Recognition of dihydrofolate reductase by a helical minibinder

An arginine on a surface helix of dihydrofolate reductase marked this site, lying beside a patch of nonpolar side chains from the same helix and nearby strands. A 93-residue minibinder was changed in rounds against this target, and each variant was compared with the parent, the best design up to that point. All structures and binding effects described here were computed, not measured.

Target sequence: MSGKNTVRQLTSIVAIDLRGAIGCDNTLPWRLKNDMAFFREKTIGNTVIMGRKTYNSIGSKPLPRRNNIVLSHNSVLFEAVPTCQLVLSVDEALYRAEQNADEEIFVIGGAQTYEQFDSLVDRYLVTIVDHEVPDTDAFLSSSVLESFREWRRVEVASFQASADQDEFAFSIFEVSAPDGEARRRAREQIIERYAAKVVARKAQPKNPKAALTISQDAFAF

Starting binder: MSAALRRDLADAETLLRIVRRFPGVFGAADVRYFERLHERVRRGERFTPRDLRFVVVAQLKYPRTFGIPYEAGDEAGIAAAEERYAEQRRAAR

Predicted starting complex, target first:
Amino acid sequence: MSGKNTVRQLTSIVAIDLRGAIGCDNTLPWRLKNDMAFFREKTIGNTVIMGRKTYNSIGSKPLPRRNNIVLSHNSVLFEAVPTCQLVLSVDEALYRAEQNADEEIFVIGGAQTYEQFDSLVDRYLVTIVDHEVPDTDAFLSSSVLESFREWRRVEVASFQASADQDEFAFSIFEVSAPDGEARRRAREQIIERYAAKVVARKAQPKNPKAALTISQDAFAF
Amino acid sequence: MSAALRRDLADAETLLRIVRRFPGVFGAADVRYFERLHERVRRGERFTPRDLRFVVVAQLKYPRTFGIPYEAGDEAGIAAAEERYAEQRRAAR
């Protein structure tokens, strides 16, 4: 088989203001059509991973034309729909995401979910909005912020404020992990380990005594 | 001094130098914040989570605005950015 790096790029995509507050709530005091267009352009046709709180904040309905994965502590009160999977761990999220036939995987929030994937992502796409949201307590973790300090940063887009498009000026940056190959290998190992667990559970004989009568003594339990 | 504290200090020094050089861009509250940050770090305090948020946003924004690589802390780069900024203000009049 030709490809050693078969796992797809994993990107966390996030918007923050001038104080580092996360912009992921319908109650935020800004409207940025070009940032929404950028988000859609990156994510449509791809897999998105989000936490349960973020899923609830978008109305508990999957984002259209995307493969949705919701990371939660449990399945309580989750209503399954065809384009949205519930997962209970980061490992399961990665495994399920790699089953999709798309090009990229995006982590889209919230703060805890960004932190859970920080050691695994290849890059961040970070929107910095020229605005200061008052009285918010939703912020990126220190570990994610330290990654932003250490990694290569490139501006990929910039937009002026405009009455009919974007309330505030903003810039979008790509912040790339220096150890991308190691991160991809770590994801491969997680996925392989999880896949082995799935196979082992399916292969578990429901009647072990019947399985033993087929096998020779060397295979006794 | 730890390597992490040395990096905090270098970043705080660079950012303070920049905010003082561009007073028309930064308000007095911003200047005062980075002065206090620099003092705390010089005394051995690491960046708090709040400090990290301001520092990271500044490091992402300031290269775009002023065209200098903040991770390098380059005095010549800051001087060049001051001149570009002054030219922009004159052209905007």

In the starting model, that arginine, the target's Arg149, formed salt bridges with Asp8 and Asp11 of binder helix 1, while binder helix 3 lay across the nonpolar patch. Below, changed residues and numbered helices belong to the binder, and the residues they contact belong to the target.

Round 1. Gln59→Met replaced a helix 3 amide that only grazed Arg149 and Arg153. The change was predicted to be severely damaging and was dropped. No reliable binding pose emerged, a result that the glutamine's faint contacts did not explain.

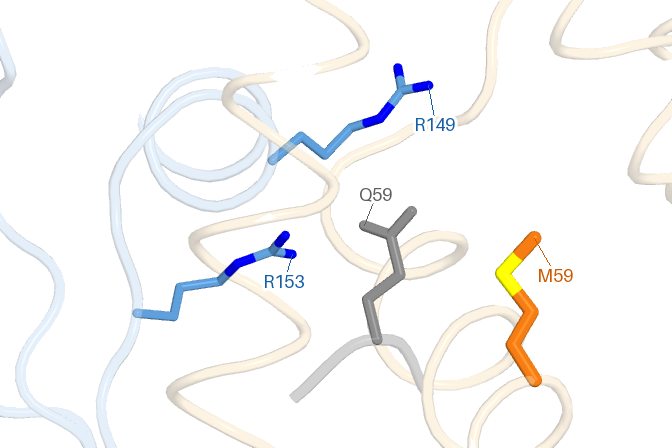
Gln59→Met, overlaid on the parent's pose near Arg149 and Arg153, with the old side chain gray, the new one orange and target residues blue. These views use one predicted model apiece and draw its polar contacts as dashes; the discussion ignores those that don't recur across predictions.

Round 2. Arg64→Met in helix 3 came with Gln88→Arg in helix 4. Arg64 had formed a salt bridge with Glu155 and a hydrogen bond with Ser171, whereas Gln88 had no lasting contact. The pair was computed to be favorable, and the variant became the parent. Met64 rested against Phe170 and Ser171, and Arg88 stayed free of the target. The binder's Pro63 reached Phe173, although its Lys61 lost Ile128 and Asp130. A flexible nonpolar chain may have suited this aromatic surface, but neither change was tested alone.

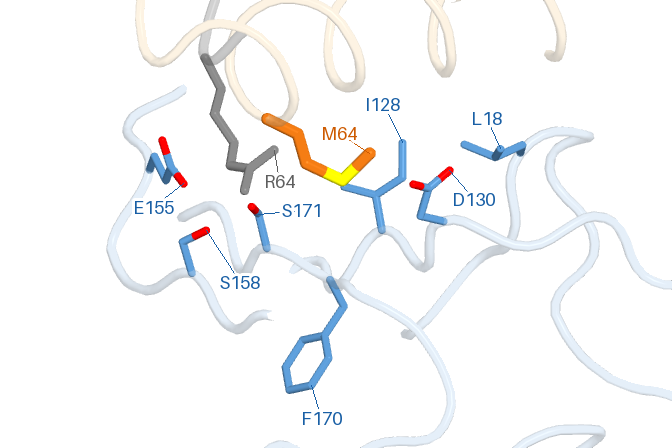
Arg64→Met among target residues including Glu155, Phe170 and Ser171.

Round 3. Pro63→Ala altered the helix 3 residue that now touched Phe173. By the model, the variant was more likely to bind, and it became the parent. Ala63 kept the contact and Met64 also reached Phe173, while the binder's Arg46 lost its salt bridge to Glu146. Alanine, which fits a helix better than proline, perhaps let this segment settle against the ring.

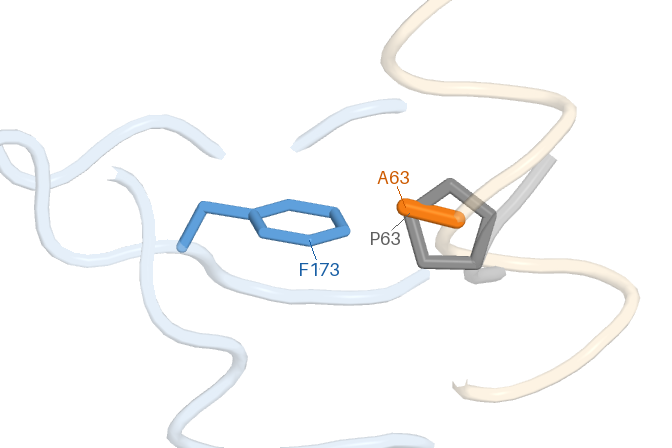
Pro63→Ala beside the target's Phe173.

Round 4. Arg53→Val and Met64→Arg both lay in helix 3. Arg53 had hydrogen-bonded to the Arg19 backbone and touched Gly20, Phe139 and Leu145; Met64 had contacted Ile128, Asp130, Phe170, Ser171 and Phe173. The combination was computed to be unfavorable and was set aside. Val53 met Leu18 and Leu145, and Arg64 regained the Glu155 salt bridge. That bridge apparently did not repay the lost packing and hydrogen bond, though either change could have carried the cost.

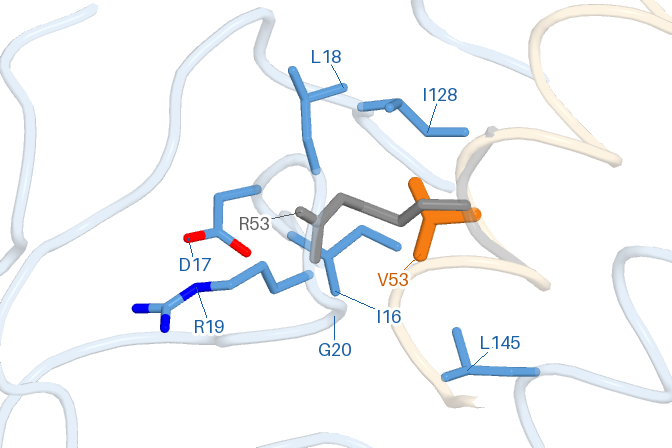
Arg53→Val, with the parent overlaid on the new pose, near the target's Leu18, Arg19, Gly20 and Leu145.

Round 5. Val56→Asp changed a helix 3 residue nestled against Leu145, Phe148 and Arg149. The model made this variant far less likely to bind, so the parent stood. Asp56 formed a salt bridge with Arg149, but in a different binding pose. Burying a carboxylate in the valine's nonpolar niche was probably too costly.

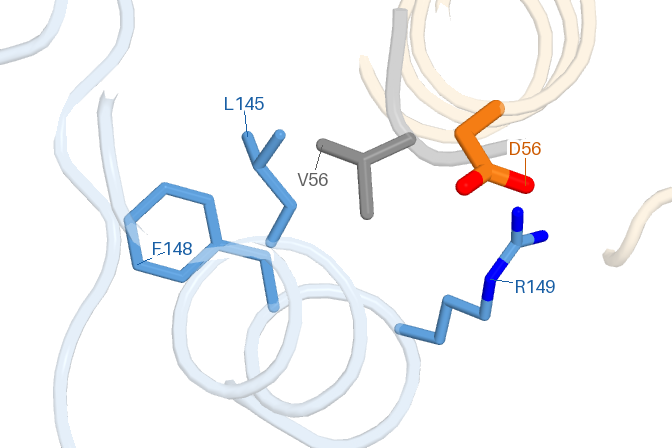
Val56→Asp with the target's Leu145, Phe148 and Arg149.

Round 6. Ala80→Arg affected a helix 4 position without a regular target partner. It was predicted to be tolerated, with no clear gain, and was not kept. Arg80 likewise found no partner, which probably explained the neutral result, although the binder's Arg53 lost its hydrogen bond to Arg19.

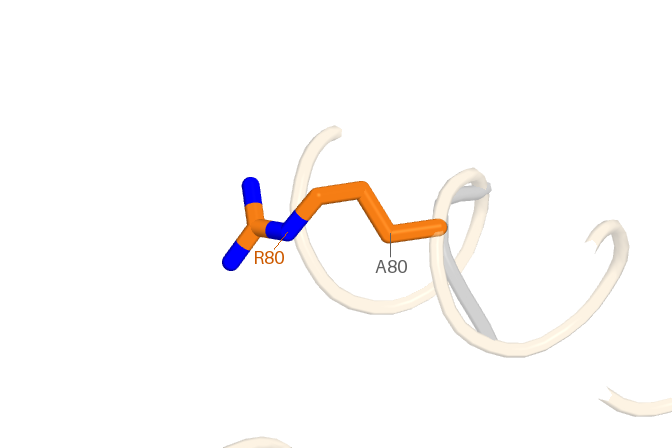
Ala80→Arg, with no target residue near enough to show.

Round 7. Arg53→Lys was combined with Val56→Thr. The arginine had engaged the Arg19 backbone, Gly20, Phe139 and Leu145, and the valine Leu145, Phe148 and Arg149. Together the changes were computed to be highly unfavorable and were discarded. Lys53 lay against Arg19, Gly20 and Phe139 without the hydrogen bond, while Thr56 touched Phe148 and hydrogen-bonded to the Leu145 backbone. Both positions, and the binder's Leu52, ceased to pack against Leu145, a plausible cause that could not be assigned to one change.

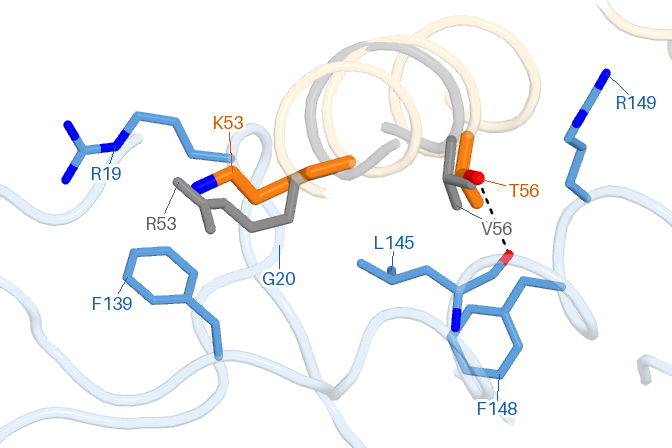
Arg53→Lys and Val56→Thr near the target's Arg19, Phe139, Leu145 and Phe148.

Round 8. Phe47→Gln replaced a loop residue that leaned on Arg149, and Leu60→Ile a helix 3 residue that touched Ile128 and Phe173. The pair was predicted to be very damaging and was not retained. The model could no longer place the binder with confidence. Loss of the ring against Arg149, a poor fit of the β-branched isoleucine, or both may have been responsible.

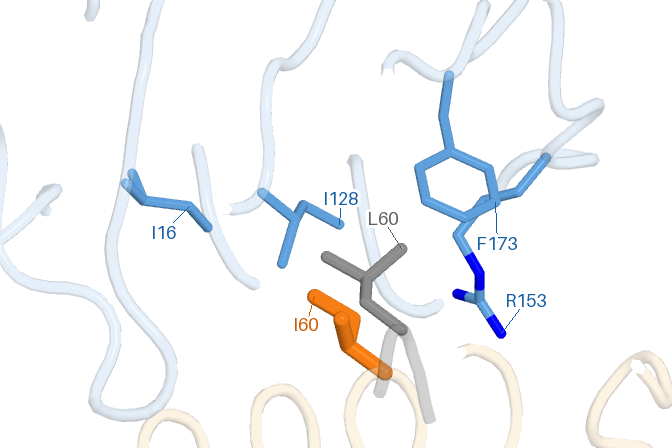
Leu60→Ile with the target's Ile16, Ile128, Arg153 and Phe173.

Round 9. Val56→Lys again altered the contact with Leu145, Phe148 and Arg149. Binding became much less likely, by the model, and valine stayed. Lys56 touched Leu145 and paired with Glu146, but the pose shifted, and the binder's Asp8 and Asp11 lost their salt bridges to Arg149. The niche seemed unable to house a long, charged chain.

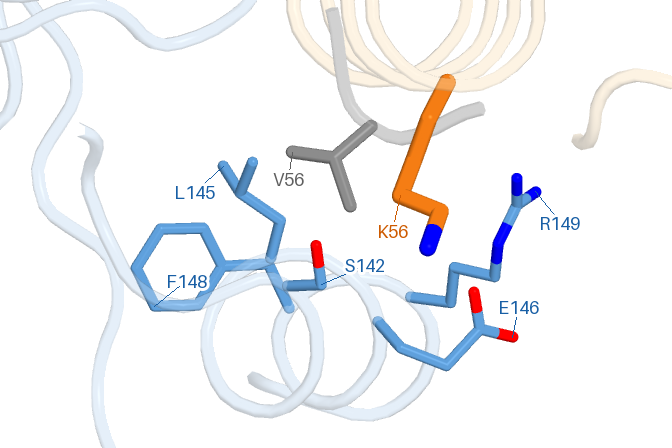
Val56→Lys near the target's Leu145, Glu146, Phe148 and Arg149.

Round 10. Asp8→Ser changed one of the two helix 1 carboxylates paired with Arg149. The computed effect was about neutral, and the parent was retained. Ser8 only brushed Arg149, and the binder's Arg7 and Arg53 lost their hydrogen bonds to the target. The remaining carboxylate, Asp11, may have been sufficient.

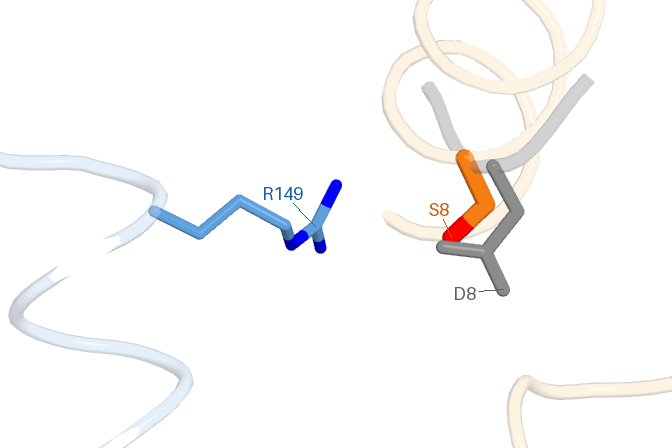
Asp8→Ser beside the target's Arg149.

Round 11. Arg53→Glu reversed the charge of the residue contacting the Arg19 backbone, Gly20, Phe139 and Leu145. This was predicted to be damaging and was rejected. Glu53 kept only Phe139. Reduced packing or the new charge seemed a likelier cause than the missing hydrogen bond, which had vanished without penalty in rounds 6 and 10.

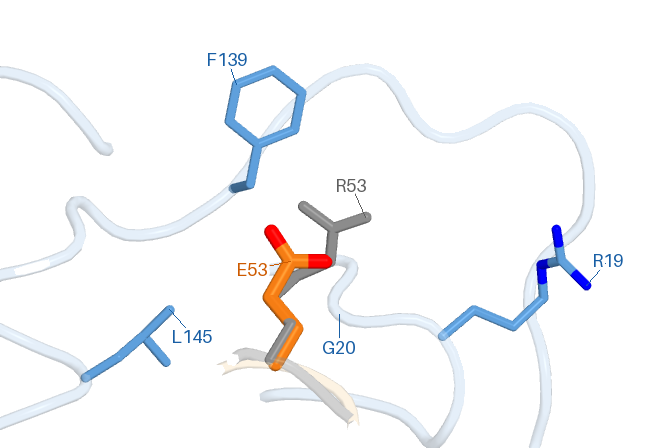
Arg53→Glu with the target's Arg19, Gly20, Phe139 and Leu145.

Round 12. Asp11→Glu lengthened a salt-bridge partner of Arg149, while Met64→Phe replaced the chain touching Ile128, Asp130, Phe170, Ser171 and Phe173. The variant was computed to be strongly unfavorable and went no further. Glu11 preserved the bridge, and Phe64 contacted Ala169, Phe170, Ser171 and Phe173 but left Ile128 and Asp130. The binder's Arg7 lost its backbone hydrogen bond. Either larger residue may have strained the fit, but these modest differences did not fully explain so large a decline.

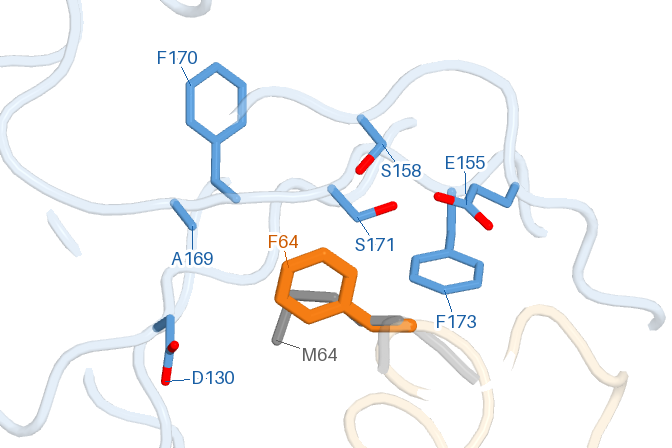
Met64→Phe near the target's Ala169, Phe170, Ser171 and Phe173.

Round 13. Gln59→Met recurred, in a parent whose glutamine hydrogen-bonded to Arg153. It was predicted to be advantageous, and the variant became the parent. Met59 lay against Arg149, possibly along the nonpolar part of its side chain, while the binder's Arg53 lost its hydrogen bond. The contrast with round 1 implied a dependence on the intervening changes, most plausibly those nearby at positions 63 and 64.

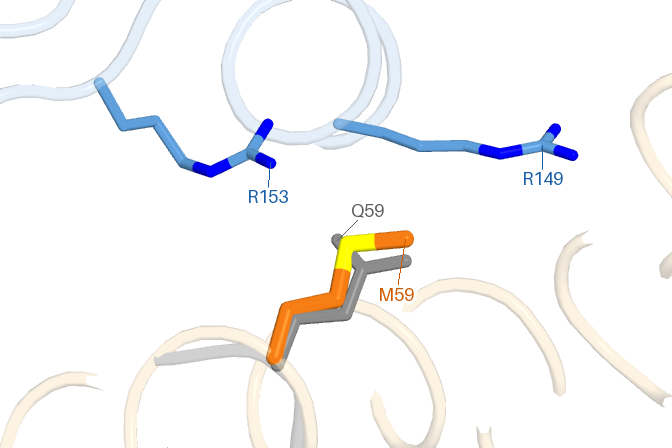
Gln59→Met with the target's Arg149 and Arg153.

Round 14. Arg7→Val replaced a helix 1 residue that made a backbone hydrogen bond with Arg149 and a salt bridge with Glu150. By the model, the variant was far less likely to bind, and arginine was kept. Val7 held no persistent contact, and the binder's Met64 lost Ile128. Arg7 probably helped to anchor helix 1.

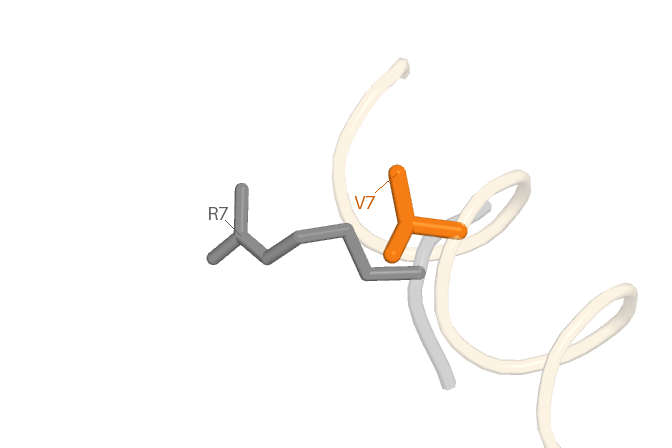
Arg7→Val, with the parent overlaid on the new pose and no target residue near enough to show.

Round 15. Val56→Tyr put an aromatic ring where valine met Leu145, Phe148 and Arg149. It was predicted to be severely damaging and was dropped. No dependable pose was found, suggesting that the ring was too large for the niche.

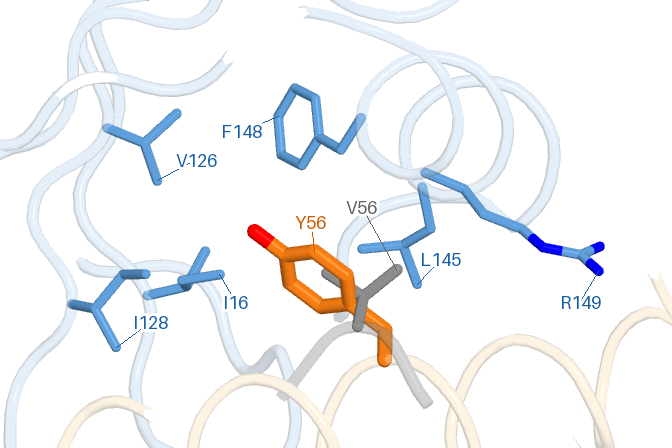
Val56→Tyr among target residues including Ile128, Leu145, Phe148 and Arg149.

The best design overall came from round 13 and carried Gln59→Met, Pro63→Ala, Arg64→Met and Gln88→Arg. By the model, it was far more likely to bind than the starting design, and its interface was predicted with confidence.

Final binder: MSAALRRDLADAETLLRIVRRFPGVFGAADVRYFERLHERVRRGERFTPRDLRFVVVAMLKYAMTFGIPYEAGDEAGIAAAEERYAERRRAAR

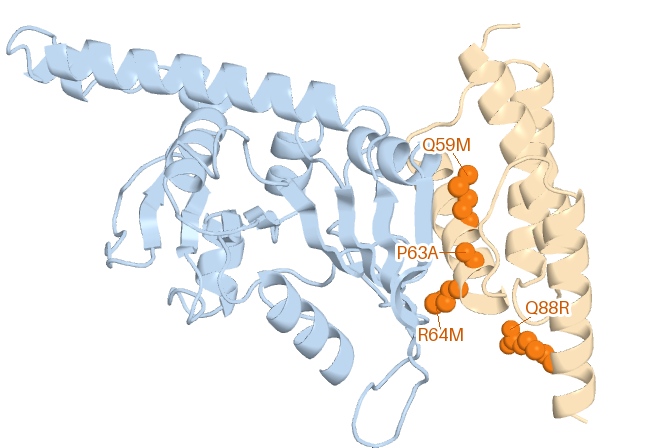
The final complex, with the target pale blue, the binder pale orange and side chains that differ from the start as orange spheres.

For this target, the predictions favored a largely nonpolar face on binder helix 3: compact valine at 56 against Leu145 and Phe148, leucine at 60 against Ile128, alanine at 63 and flexible methionine at 64 near Phe173, and, in that setting, methionine at 59 against Arg149. Around this face they favored arginine at 53 against Phe139 and Leu145, and arginine at 7 paired with Glu150. The binder's Asp11 and Phe47 remained beside Arg149, though, like Leu60, neither was tested alone; Asp8 appeared dispensable. The changes to avoid, by prediction, were charge or bulk at 56, glutamate at 53 and valine at 7. Even conservative swaps at the interface called for caution, since the pairs containing them were computed to be strongly unfavorable.